Tuning a nanobody against Leptospira sigma-70 region 4

The target is region 4 of sigma-70 from Leptospira: MEDELREIISSLPEPEKSIILLKEINNYTLEKTSQALNISSRTVSRKLLKALDLLREELERKKVVL

The starting binder is a 120-residue nanobody: QVQLQESGGGLVQAGGSLRLSCAASGSTSSVVLVGWYRQAPGKEREQVAGIHSDGTTNYADSVKGRFTISRDNDTVYLQMNSLKPEDTAVYYCAADTFSFSGSSGDNEYWGQGTQVTVSS

This is the structural model for those sequences.
């Protein structure tokens, strides 16, 4: 459900939360995300991978199937 | 939809201070990030500061220690201290929103800009 996903994403720390929202939900490029958050593209990529891992773990823990 | 209105620009001498305001209206609960950007004549627009919905902030290196971004309800401020002639630019606020069903590019909103001129 969108509500379950929204709540899990809302629990993520910044900047991981904003990285997911901008890059994955809003389809921003790495460069646009990097510029908006004032962090390097390399940092965006690393934190995105970490954020996706955390999201996957939490979805599995709550037995949410996307 | 989100509407943004900047204010507080003007002419100030080097070393002076200005406070910019960005008042947001409309569907503001979807706003994830508000940023201040600036564009000087002949230059590309650059991000100077941002504030997340949880209050976390970021700054460009060129303004760290001089500029402070803050938020009160739906108004975001940029306090600019120790201004330099190099800070002369049109300052824009921009809001990044989020929606699971939103179209790409429909999640970004911009104000009209406010001029800041710093004389030496």
């Amino acid at each position: 459900m969108e509500d379950e996903l929204r709540e899990i994403i809302s629990s993520l720390p910044e900047p991981e939360k904003s990285i997911i929202l901008l890059k994955e939900i809003n389809n921003y490029t790495l460069e646009k995300t990097s510029q908006a958050l004032n962090i390097s593209s390399r940092t965006v990529s690393r934190k995105l991978l970490k954020a996706l891992d955390l999201l996957r773990e939490e979805l599995e823990r709550k037995k949410v199937v996307l | 939809q989100v509407q943004l209105q900047e204010s507080g620009g003007g002419l100030v001498q080097a070393g002076g201070s200005l406070r910019l305001s960005c008042a947001a209206s409309g569907s503001t609960s979807s706003v994830v990030l508000v940023g201040w950007y600036r564009q000087a004549p002949g230059k590309e627009r650059e991000q100077v500061a941002g504030i997340h919905s949880d209050g976390t902030t970021n700054y460009a290196d060129s303004v760290k220690g001089r500029f402070t971004i803050s938020r009160d309800n739906d108004t975001v401020y940029l306090q600019m201290n120790s201004l330099k002639p190099e800070d002369t630019a049109v300052y824009y606020c921009a809001a990044d929103t989020f929606s699971f069903s939103g179209s790409s590019g429909d999640n970004e909103y911009w104000g009209q800009g406010t001029q800041v001129t710093v004389s030496s």

The site is mostly helical. It includes the target's hydrophobic I9, L21, L22 and I25, its charged R6 and K32, and its loop residues E14, Y28 and N38. The nanobody meets it mainly through CDR2 and CDR3.

Every structure and binding effect here is a computed prediction, not a measurement. Each round mutates the baseline, the best nanobody so far. Numbering runs sequentially along each chain, with no antibody scheme.

1. We begin in CDR2 with D to L at position 54 and Y to G at position 59: predicted binding goes down sharply. The binder's D54 sits near the like-charged target E14, and its Y59 backbone hydrogen-bonds to target N38. The variant cannot be placed reliably, so its contacts offer no explanation. Removing a possible repulsion is not enough in this pairing.

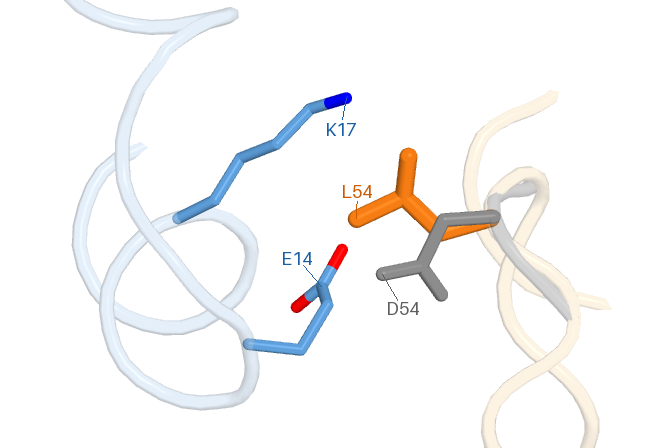
D to L at position 54 near target E14 and K17, laid onto the earlier pose, with the old side chain gray, the new one orange and target residues blue. These views use one predicted model apiece and draw its polar contacts as dashes; the text follows the consensus of the predictions, so the two can differ.

2. For S to T at position 53 with T to I at position 97, predicted affinity is lower than the baseline's. Originally, the binder's S53 grazes target K17 and its T97 backbone bonds to target N26. Isoleucine could make that bond too, but no dependable pose emerges to show what changes.

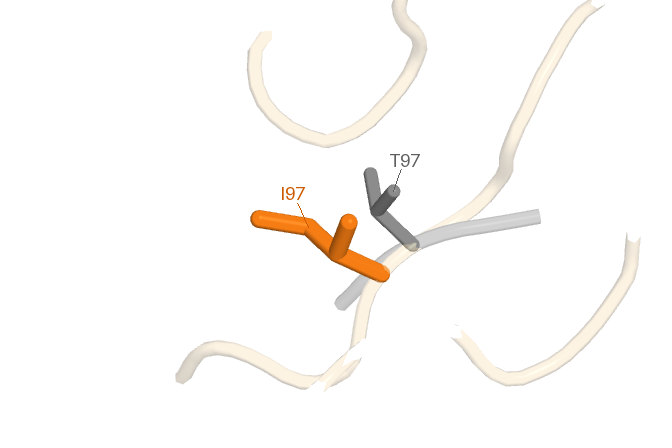
T to I at position 97, with no target residue close enough to draw.

3. The CDR3 mutant with S to D at position 99 and F to S at position 100 is predicted to be strongly affinity-reducing. The binder's S99 is marginal, whereas its F100 rests against target E2, L5, R6 and I25. The new pose is uncertain, but swapping that broad ring for a small polar group is a plausible cause.

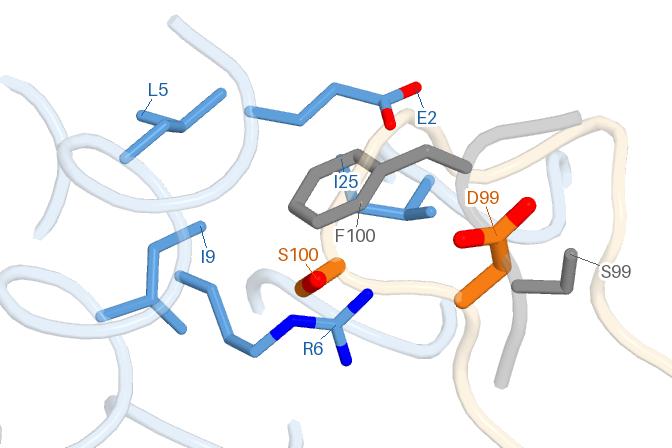
S to D at position 99 and F to S at position 100, laid onto the earlier pose beside target E2, L5, R6, I9 and I25.

4. Judged against the baseline, F to V at position 98 with S to V at position 99 improves predicted binding. Residue 98 trades target R6 for I25 while keeping L21, and V99 makes no lasting contact. The binder's F100 gains L21 and leaves E2, while its Y59 loses the bond to N38. A smaller neighbour may let F100 settle onto the hydrophobic patch. Both mutations are kept.

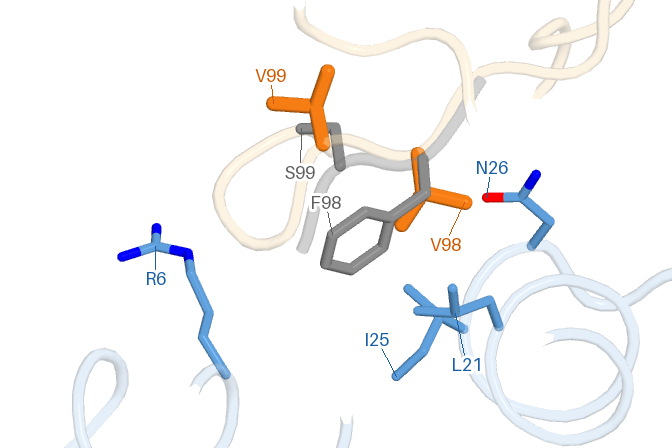
F to V at position 98 and S to V at position 99, with target R6, L21, I25 and N26.

5. Here we examine Y to R at position 59, D to H at position 96 and N to S at position 107. Modelled binding is enhanced. The binder's R59 restores the backbone bond to target N38. Its H96 keeps aspartate's hydrogen bond and contact with target Y28 but leaves L22, and its S107 still touches N26. The framework's Y37 also reaches target Q35. All three mutations join the baseline, though none can be credited alone.

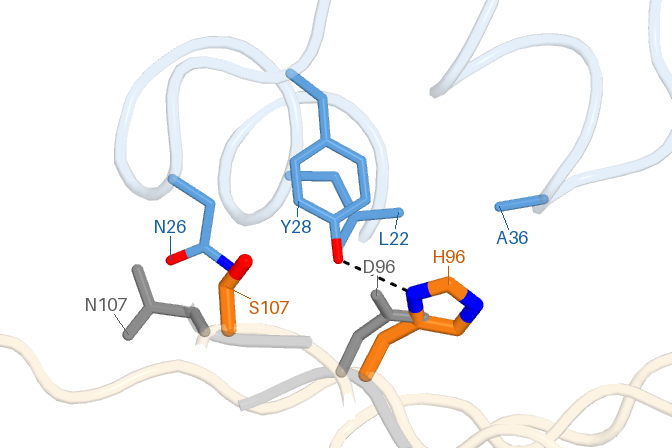
D to H at position 96 and N to S at position 107, with target L22, N26, Y28 and A36.

6. With F to W at position 100, predicted binding goes up. Both rings touch target R6, I9, L21 and I25, but the larger indole probably covers them more fully. The binder's V99 gains a backbone bond to target N26 and its S107 reaches Y28, while its V98 lets go of L21. W100 is carried forward.

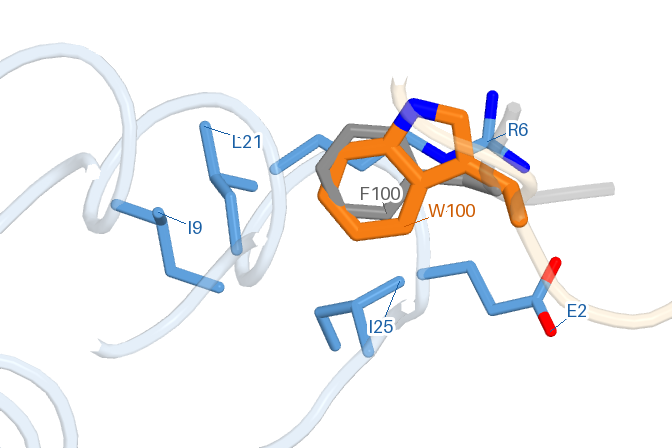
F to W at position 100, with target E2, R6, I9, L21 and I25.

7. For N to G at position 58, computed affinity is far lower. The asparagine lies against target N38, whereas glycine holds no lasting contact, and the binder's Q47 also loses target Q35. Lost packing and a floppier CDR2 backbone could both contribute. The baseline stands.

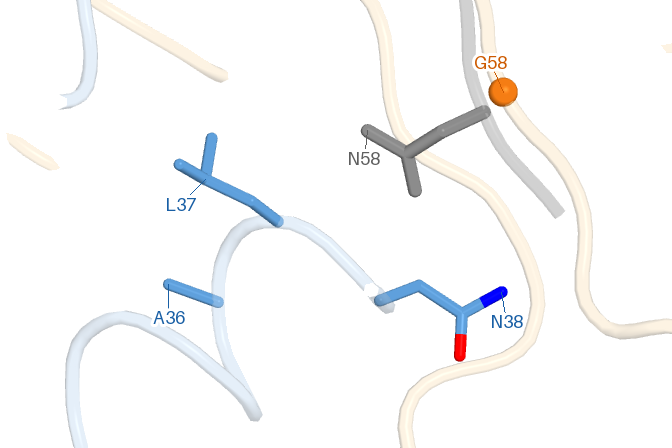
N to G at position 58, with target A36, L37 and N38.

8. The mutant with H to Y at position 52, V to T at position 99 and E to V at position 108 is predicted to be strongly affinity-reducing. Tyrosine spreads over target E14, P15, S18 and L37 but forfeits histidine's hydrogen bonds to E14 and S18. Residue 99 loses its backbone bond to target N26, and residue 108 its salt bridge to target K32. The added packing apparently cannot replace these polar links.

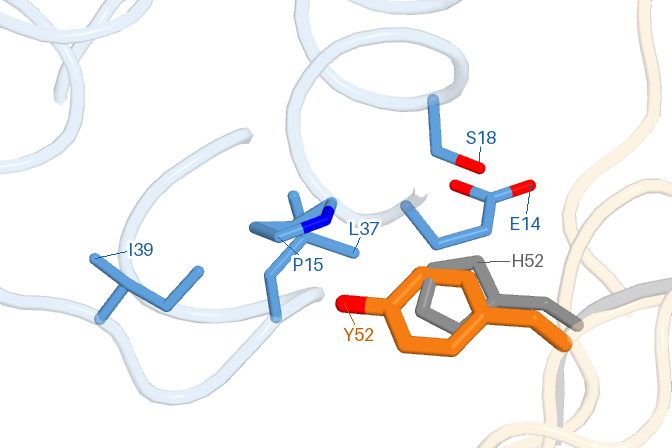
H to Y at position 52, with target E14, P15, S18, L37 and I39.

9. Against the baseline, S to G at position 53, S to E at position 107 and E to Y at position 108 greatly diminish predicted binding. Residue 53 has little contact to lose, and the binder's E107 preserves serine's contacts with target N26 and Y28. Its Y108 leans on target K32 but cannot pair with the charge, and its W100 slips off I9. The missing salt bridge is a likely contributor.

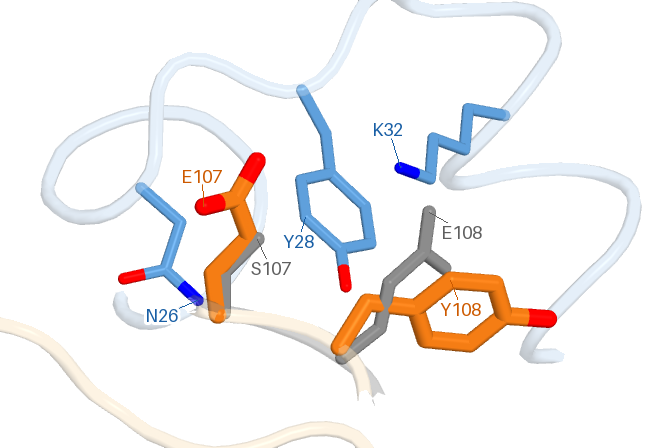
S to E at position 107 and E to Y at position 108, with target N26, Y28 and K32.

10. Next come H to L at position 96 and S to D at position 101. Modelled binding is diminished. Leucine touches target L22 in place of Y28 and A36, and cannot make histidine's hydrogen bond to Y28. The binder's S107 loses Y28 too, although its E108 picks up a bond there. Residue 101 goes from skimming target E2 and R6 to no lasting contact. A looser hold on Y28 may explain the decline.

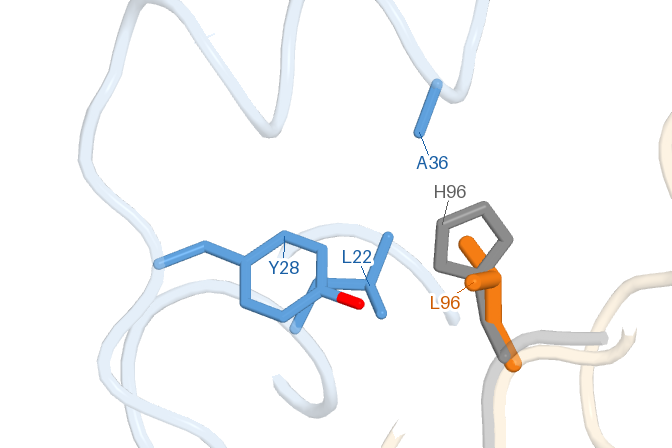
H to L at position 96, with target L22, Y28 and A36.

11. With S to W at position 53, T to R at position 56 and E to M at position 108, predicted binding drops steeply. The bulky W53 finds no stable partner, and residue 56 shifts from target E14 to P15. Neutral methionine gives up the salt bridge to target K32, while the binder's Q47 loses Q35 and N38. Bigger side chains seem to buy little here.

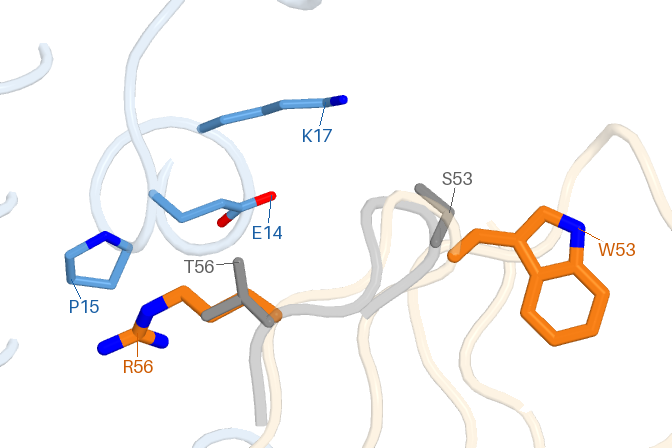
S to W at position 53 and T to R at position 56, with target E14, P15 and K17.

12. For H to Y at position 52 with W to I at position 100, predicted affinity is lower. Tyrosine again exchanges the hydrogen bonds to target E14 and S18 for wider packing. Isoleucine only brushes target I25, leaving the rest of tryptophan's patch uncovered. Either loss could account for the result.

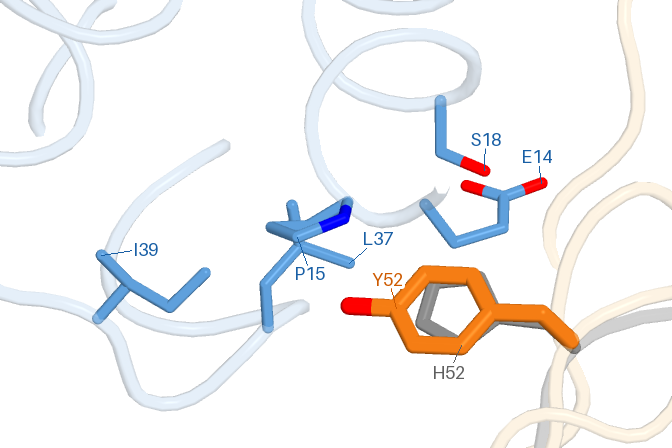
H to Y at position 52, with target E14, P15, S18, L37 and I39.

13. The single mutant S to I at position 107 is predicted to be affinity-reducing. Isoleucine still touches target N26 and Y28, but the backbone bond to Y28 disappears, as does the one from the binder's V99 to N26. Since glutamate keeps the Y28 bond in round 9, size alone seems an unlikely cause. Branching next to the backbone may distort the loop.

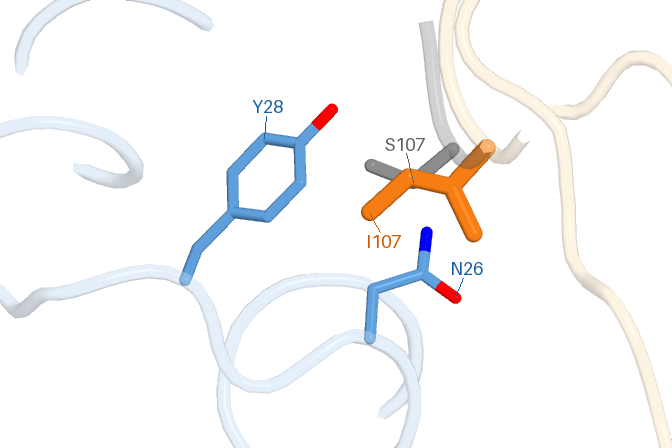
S to I at position 107, with target N26 and Y28.

14. Relative to the baseline, W to L at position 100 weakens predicted binding. Leucine keeps target R6 and I25 but misses I9 and L21, and the binder's S107 loses its packing against Y28. Although its V98 regains L21, the result suggests that this patch needs a broad side chain as well as a hydrophobic one.

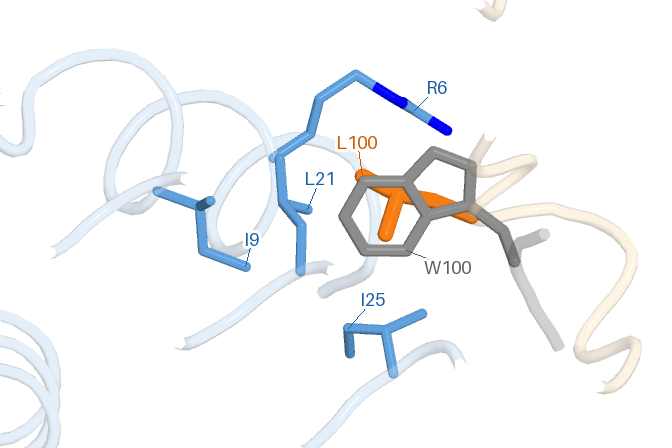
W to L at position 100, with target R6, I9, L21 and I25.

15. Here we test R to K at position 59 and S to G at position 107. Computed binding is reduced. Lysine retains the positive charge but loses the backbone bond to target N38. Glycine gives up serine's contacts with target N26 and Y28, perhaps because the loop becomes more mobile. The two effects cannot be separated.

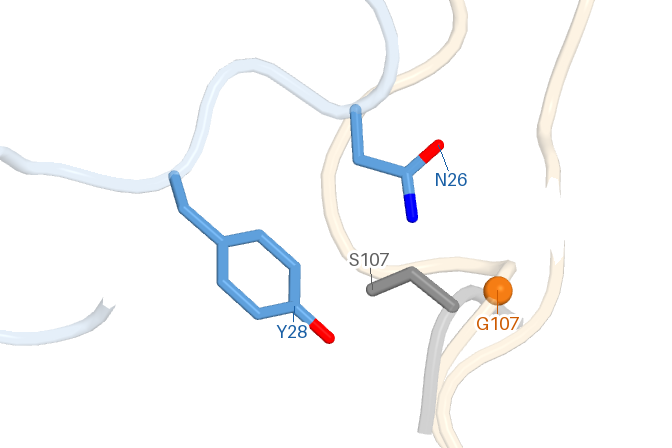
S to G at position 107, with target N26 and Y28.

16. With D to N at position 54 and E to A at position 108, predicted binding goes down sharply. Asparagine removes the like charge beside target E14, but alanine breaks the salt bridge to target K32. The binder's N58 also loses N38, and its S107 loses the bond to Y28. Any relief near E14 appears to be outweighed.

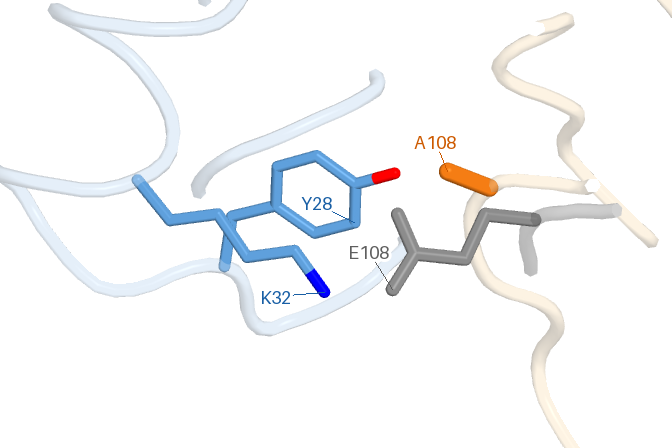
E to A at position 108, with target Y28 and K32.

17. For R to Y at position 59, predicted affinity is similar to the baseline's, and arginine stays. Both residues bond to target N38 through the backbone, which may explain the tolerance. This reversal suggests that the gain in round 5 owes more to position 96, position 107 or both.

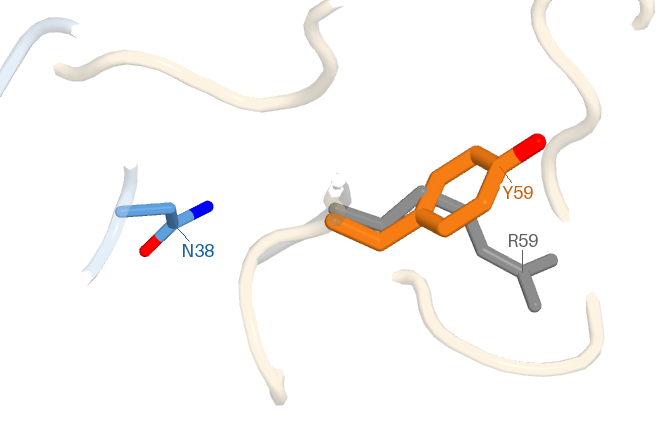
R to Y at position 59, with target N38.

18. The mutant with V to Y at position 32, D to N at position 54 and R to T at position 59 is predicted to be strongly affinity-reducing. In the baseline, these residues respectively touch target L21, sit near E14 and bond to N38. Tyrosine might crowd the space that valine fills in CDR1, but without a trustworthy pose this is a guess.

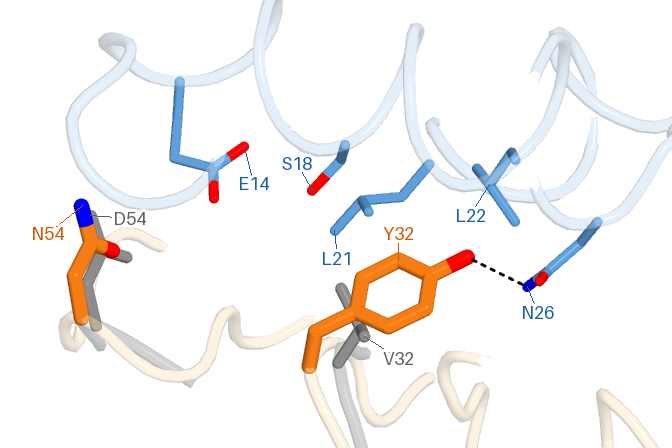
V to Y at position 32 and D to N at position 54, with target E14, S18, L21, L22 and N26.

19. Compared with the baseline, H to W at position 96, W to F at position 100 and E to V at position 108 greatly diminish predicted binding. They replace the binder's partners for target Y28, the hydrophobic patch and K32 all at once. The variant cannot be positioned reliably, so the cost cannot be apportioned.

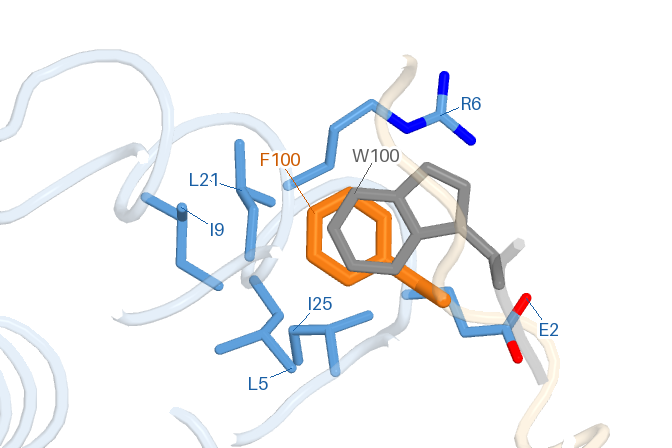
W to F at position 100, with target E2, L5, R6, I9, L21 and I25.

The best design is the baseline from round 6, carrying R59, H96, V98, V99, W100 and S107. Its predicted binding is far better than the starting nanobody's, with moderate confidence in the modelled interface.

Its sequence is: QVQLQESGGGLVQAGGSLRLSCAASGSTSSVVLVGWYRQAPGKEREQVAGIHSDGTTNRADSVKGRFTISRDNDTVYLQMNSLKPEDTAVYYCAAHTVVWSGSSGDSEYWGQGTQVTVSS

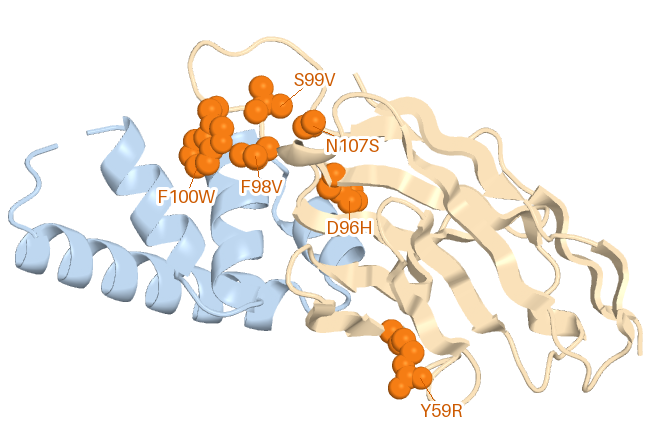
The final complex, with the target pale blue, the binder pale orange and side chains that differ from the start as orange spheres.

The predictions favor a large aromatic at binder position 100, with tryptophan the best tried, covering target R6, I9, L21 and I25 beside a compact V98. They favor N58 against target N38, and serine at 107, where backbone bonding to target Y28 is preserved. Position 59 accepts arginine or tyrosine.

They also favor keeping the binder's polar links: H52 to target E14 and S18, H96 to Y28, and E108 to K32. These positions change only alongside others, so the evidence is less direct, but every variant lacking E108 fares far worse in the predictions.

The changes to avoid, by the same predictions, are smaller side chains at 100, glycine at 58, isoleucine at 107, and trading a hydrogen bond or salt bridge for extra bulk.